The target was the DUF1492 domain-containing protein from Limosilactobacillus.

Target sequence: MDSKTIIRNLRGFFKVDYRSIYLRSGVWAKREIKNRRAESKQCLKCFLAIEQAVGGCTPDHQKIIEYRYLEQQQGQHVIKMLNISKSQYYIHERQALMEFAKHLKAIYPALFQAIMEQGY

Starting minibinder: MNNSPRVSAVQVQVLYQYGIPLELKDKDGNVYDIKEMLEAGEFGKLTEESVKKLNKAILEIIKAL

Predicted complex (target, then binder):
Amino acid sequence: MDSKTIIRNLRGFFKVDYRSIYLRSGVWAKREIKNRRAESKQCLKCFLAIEQAVGGCTPDHQKIIEYRYLEQQQGQHVIKMLNISKSQYYIHERQALMEFAKHLKAIYPALFQAIMEQGY
Amino acid sequence: MNNSPRVSAVQVQVLYQYGIPLELKDKDGNVYDIKEMLEAGEFGKLTEESVKKLNKAILEIIKAL
């Protein structure tokens, strides 16, 4: 699987499915989770794996993924916050997604595979 | 491998919800349990050992889910 396909599917995943996983994970619910349904636990696993994969990236790559994909800020806004050229941003953004992919595949290979099979 | 593991409010919240008993230290020598870390809301002062301990505990939760 080439880097172009990996990057496309990760961008699609963050746009289409990430928010649902975040919301259904229940990570910020204040109540005890002893009666959580299996679906909620599965979303929590996915969410935690994504968080760990981001945290494994270099600091600059973490910022790109956090601002652009976890917080869903516009790319133009992220470019201004990072104070870099537009062309440098897209180079670093691709590198960030590839580093994230490496960590996610190591932490939760079944989730990585499901994202790639979705075909965004 | 020069990655700097991070500590986030999400990780601390999850450890709290699962009742994971961790003893964490900051660079000033202060000692916290998970509830105290959650209430403090500041994670950048933790020692490297404590950051690794926290991240290892999260990975174990992931494996168990």

All structures and outcomes here were computed rather than measured, so experiments might tell a different story.

S8Q/L22I/K35E was predicted to be advantageous over the starting binder and became the reference, the design to build on and compare against. Binder S8 had only grazed target E51, and none of the new side chains held a steady target contact. Elsewhere, binder R6 lost its salt bridge to target E66 but reached target Y18 and L70, while binder S4 hydrogen-bonded to E66. The benefit may have been indirect.

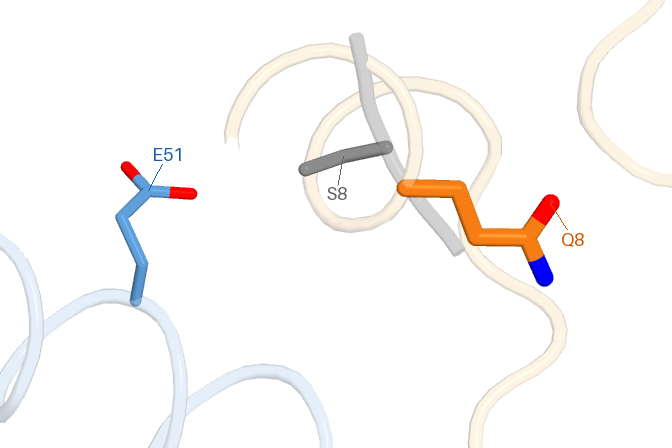
S8Q beside target E51, with the old side chain in gray, the new one in orange and the target in blue. In every panel, a dashed line is a polar contact in that particular model; the text goes by what most predictions agree on, which may be fewer bonds.

S4V/Y18E/I61T was predicted to be damaging. Valine lacks the hydroxyl with which binder S4 had bonded to target E66, and binder R6 also lost its hydrogen bond to target Y18. The binder's new E18 turned a hydrogen bond with target R36 into a salt bridge, apparently too little compensation. Binder position 61 still only brushed target L48.

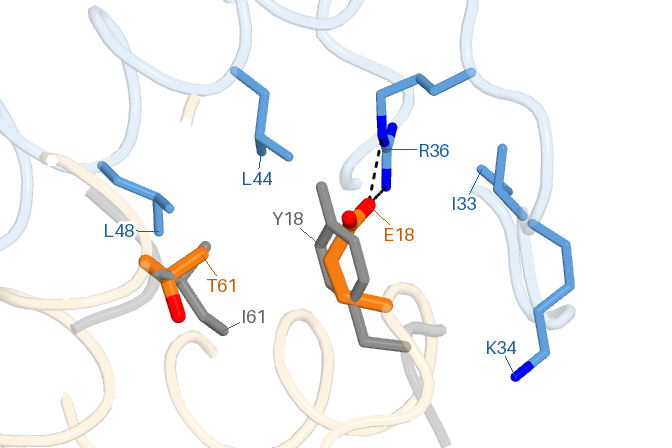
Y18E and I61T with target I33, K34, R36, L44 and L48.

V7P/L65V also came out as damaging in the prediction. Binder P7 kept the contact with target G55, although proline can strain a helix. The shorter binder V65 gained a backbone hydrogen bond to target K45 but no longer reached L44. Either swap could have been responsible.

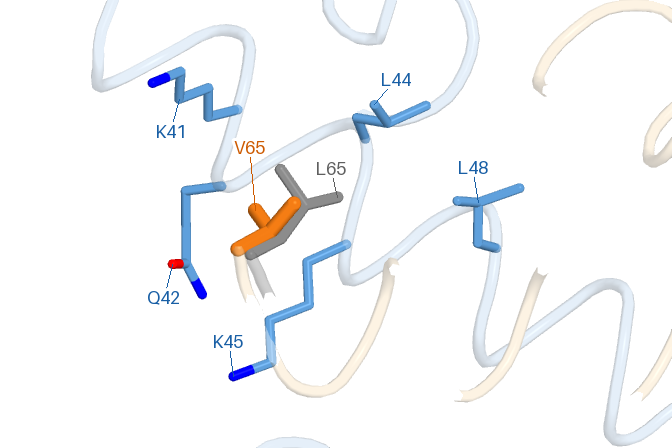
L65V with target K41, Q42, L44, K45 and L48.

L15A/K53A was predicted to be advantageous and was carried into the reference. Neither position touched the target steadily, before or after. Binder Q13 and L59 gained packing against target W28 and I107 respectively, while binder Q17 and I58 lost some contacts. That mixed exchange did not clearly explain the gain.

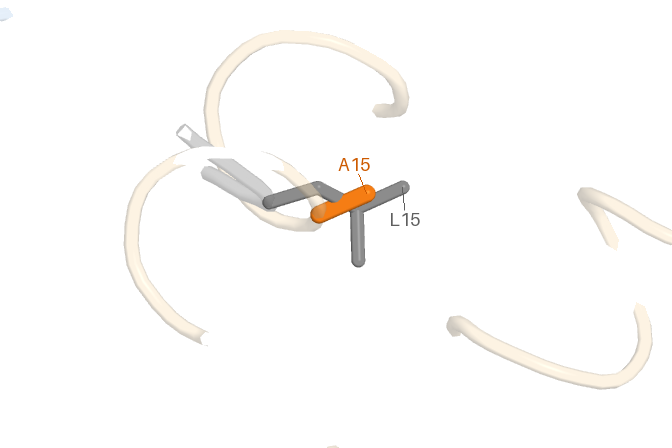
L15A, with no target residue near enough to be drawn.

The prediction for N2D/I62L was damaging. Binder position 2 stayed at the fringe of the interface. Binder L62 kept target L48 and lay against K45 and A49, but gave up isoleucine's contact with Q52 and the backbone hydrogen bond to K45. Binder L59 also left target I107, so side-chain branching may have mattered to how the third helix sat.

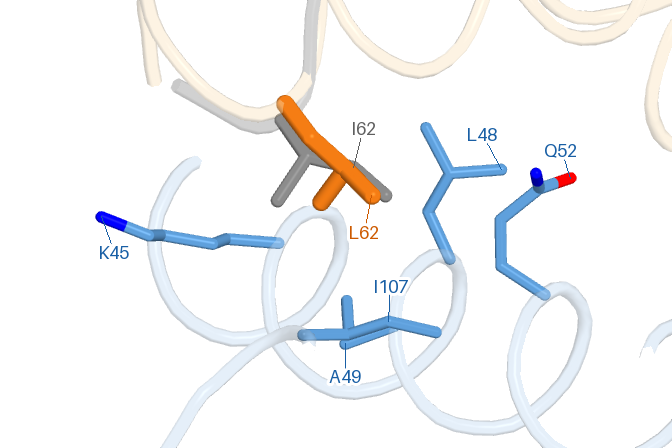
I62L among target K45, L48, A49, Q52 and I107.

A9L/L65A was predicted to be damaging. Binder L9 made fuller contact with target W28 than alanine had. However, binder L65 had rested against target K41, L44 and K45, and A65 merely grazed K45. A leucine and the hydrocarbon stems of lysines make a greasy patch, which a methyl group was probably too small to cover.

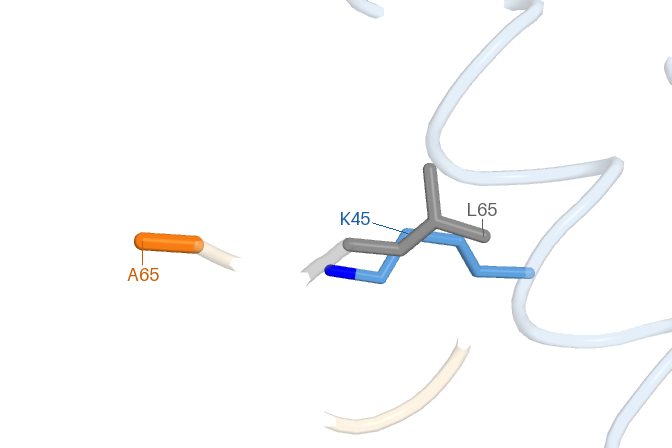
L65A near target K45, with the old binder laid onto the new pose.

N2E/Q8L/A53K was predicted to be strongly damaging. Binder E2 gained a backbone hydrogen bond to target Q62, which asparagine had only brushed, and binder positions 8 and 53 remained without steady contacts. The contacts did not explain the drop. A53K undid part of an earlier advantageous design, but its own effect was not isolated.

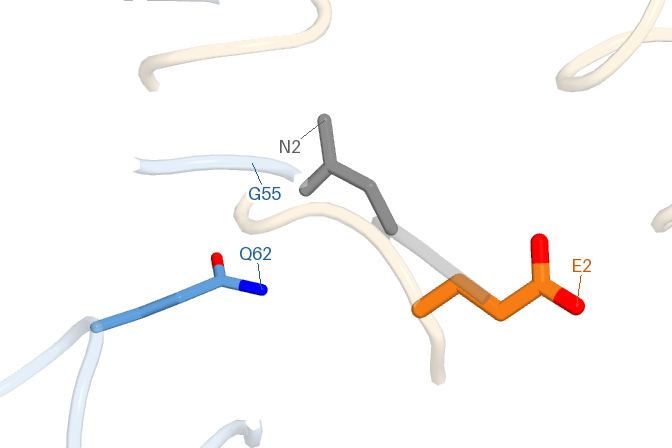
N2E with target G55 and Q62.

R6M/V10L was likewise severely damaging in the prediction. Binder R6 had formed a salt bridge with target E51, hydrogen-bonded to target Y18 and lain along E66 and L70. Uncharged methionine kept none of this, a plausible cost beside an acidic patch. Meanwhile, binder L10 retained target F47 but traded W28 and E51 for V27.

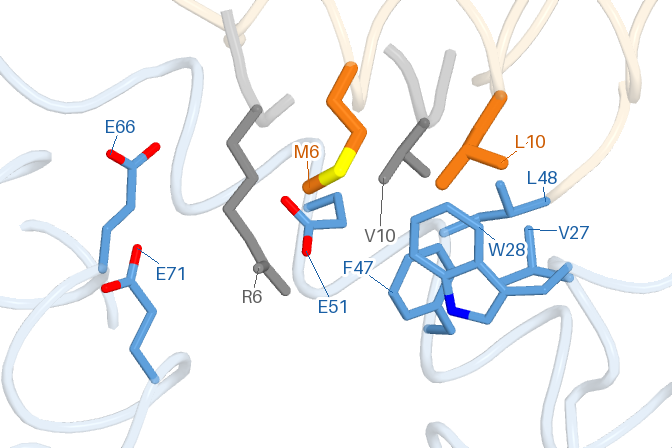
V10L and R6M with target V27, W28, F47, L48, E51, E66 and E71.

R6I/V7R/L65W was predicted to be strongly damaging. Binder I6 lost the arginine's network and only skimmed target W28. Binder R7 kept valine's contacts with target V54 and G55 and added salt bridges to E51 and E66, while binder W65 left target K41 and reached I33 and L48. Supplying the positive charge from the neighboring position was not enough in this combination.

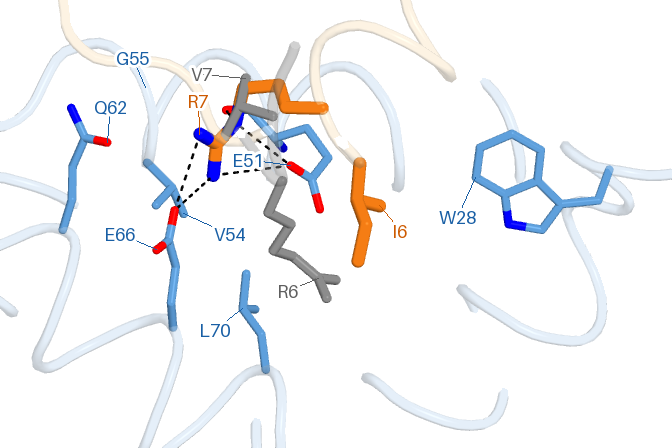
V7R and R6I with target W28, E51, V54, G55, Q62, E66 and L70.

Q17L/Y18W was predicted to be advantageous, and both swaps joined the reference. Binder Q17 had hydrogen-bonded to target R36 and the V27 backbone, whereas leucine nestled against K30 and I33. Binder Y18 had only grazed target K34 and L44, and tryptophan settled against I33. Covering that hydrophobic side chain was probably worth more than the lost hydrogen bonds, which must compete with water.

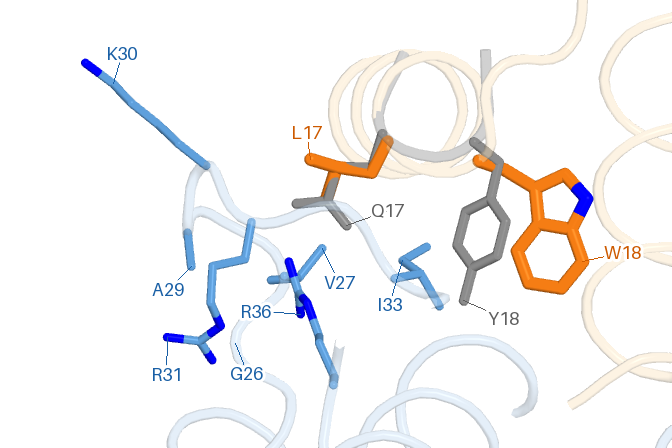
Q17L and Y18W with target V27, A29, K30, R31, I33 and R36.

For Q13E/L65V, the predicted effect was strongly damaging. Binder Q13 had lain against target V27 and W28 and hydrogen-bonded to the V27 backbone. Glutamate, which lacks the amide donor, made only glancing contacts. Binder V65 again fell short of target L44, so both swaps may have contributed.

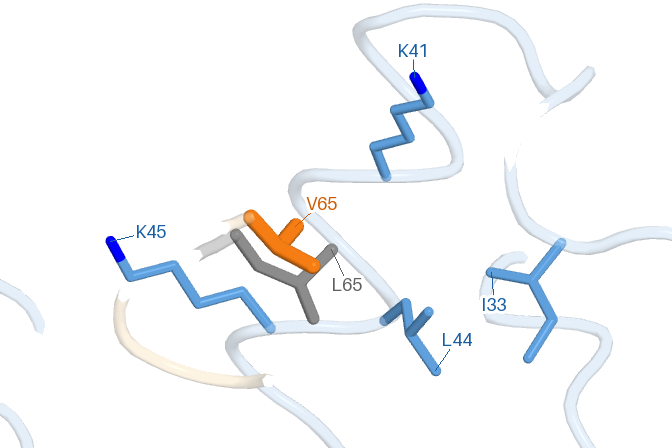
L65V with target I33, K41, L44 and K45.

A9G/V14I/I58Y was predicted to be severely damaging. Binder I14 added target I33 and L44 to its L48 contact, and binder Y58 kept target L48 and Q52 while adding a hydrogen bond to the L48 backbone. Binder position 9 still only brushed target W28. These contacts offered little explanation, though glycine may have destabilized the helix, or the larger residues may have crowded the interface.

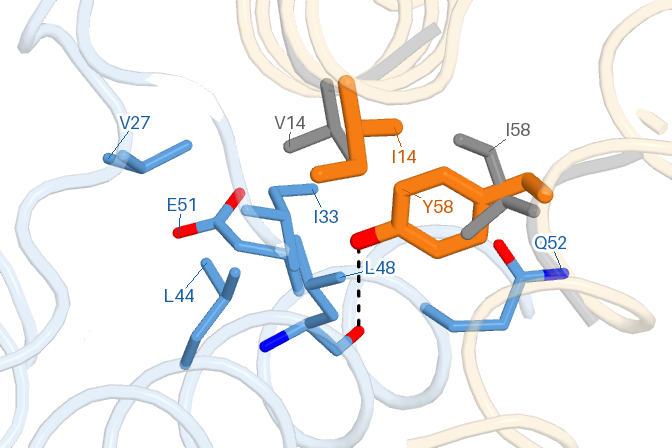
V14I and I58Y with target V27, I33, L44, L48, E51 and Q52.

L17E/W18F/L65D came out as strongly damaging in the prediction. Binder E17 still touched target I33 and bonded to the K34 backbone, but binder F18 lost I33, and binder D65 kept only a faint contact with target K45. The whole binder shifted, and its R6 lost the bonds to target Y18 and E51. Reduced hydrophobic coverage was a likely cause.

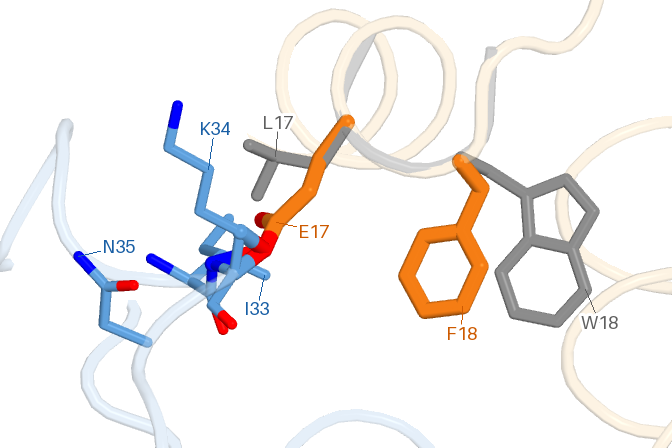
L17E and W18F near target I33, K34 and N35, with the old binder laid onto the new pose.

V7A/I61F/K63L was predicted to be severely damaging. In the reference, binder V7 had sat against target E51, V54 and G55, while binder I61 and K63 had only skimmed target L48 and K45 respectively. The new design could not be placed reliably on the target, leaving no contacts to interpret.

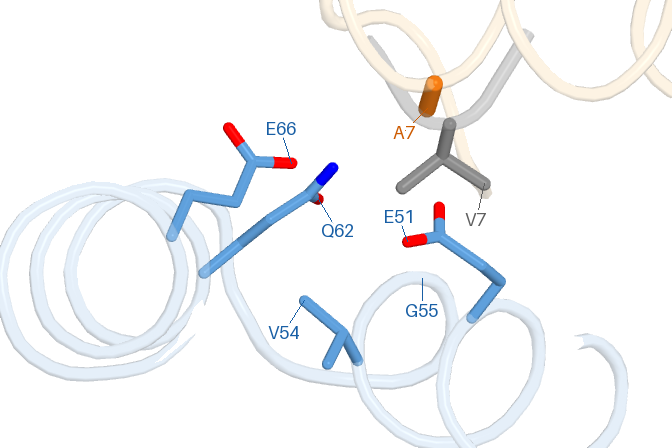
V7A with target E51, V54, G55, Q62 and E66.

R6G/Q13V/L17S was predicted to be damaging. Binder G6 lost the arginine's network, and binder V13 kept target W28 but lost V27. Binder S17 stayed against target I33 and formed hydrogen bonds to the backbone of A29, R31 and I33. These additions seemingly did not repay the losses.

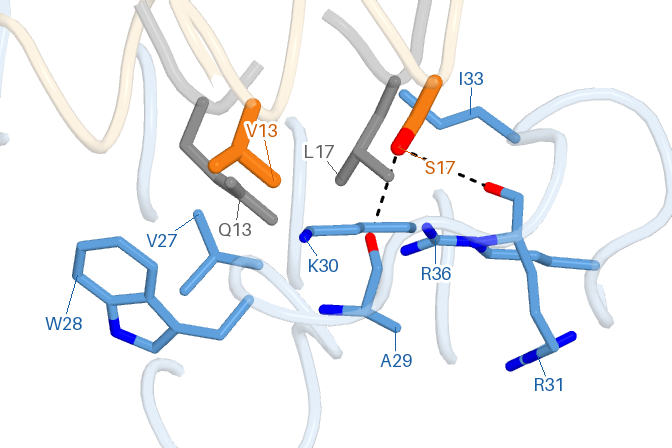
L17S and Q13V with target V27, W28, A29, K30, R31, I33 and R36.

The predicted effect of V10M/L59F was strongly damaging. Binder M10 added target V27 and L48 to valine's contacts, while binder F59 kept target I107 but lost Q52. Binder S4 and R6 lost their hydrogen bonds to target E66 and Y18 respectively, suggesting that extra bulk disturbed the start of the first helix.

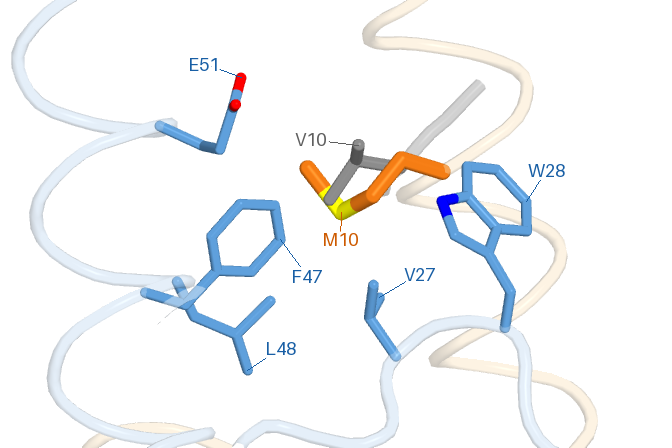
V10M among target V27, W28, F47, L48 and E51.

The best design overall carried S8Q/L15A/Q17L/Y18W/L22I/K35E/K53A. Together these swaps were predicted to be strongly advantageous over the start, and the interface was modelled with confidence.

Final sequence: MNNSPRVQAVQVQVAYLWGIPIELKDKDGNVYDIEEMLEAGEFGKLTEESVKALNKAILEIIKAL

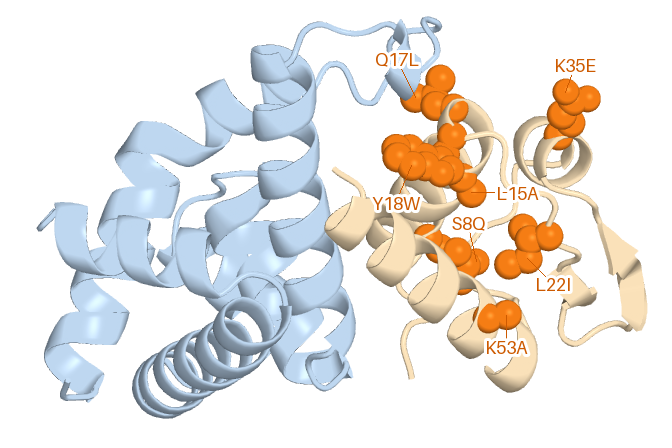
The final complex, with the target in pale blue, the binder in pale orange and the side chains that differ from the start as orange spheres.

The predictions favored a binder that met this target with its first and third helices. At the N-terminal end, they preferred a hydroxyl at binder position 4 for target E66, and arginine at 6 for target E51 and Y18. Compact valines at binder positions 7, 10 and 14 covered target V54 and G55, W28 and F47, and L48 respectively. Binder Q11 and Q13 offered neutral amides to target Q52 and the V27 backbone, and hydrophobic binder L17 and W18 covered target I33. Toward the C-terminus, aliphatic binder I58, L59 and I62 spread across target L48, Q52 and I107, and binder L65 fitted against target K41, L44 and K45.

The predictions disfavored designs that removed binder R6, replaced L65, put acids at 13 or 17, or enlarged 10, 14, 58 or 59, even when new contacts appeared. Because the swaps always came in groups, each of these single-position preferences remained an inference.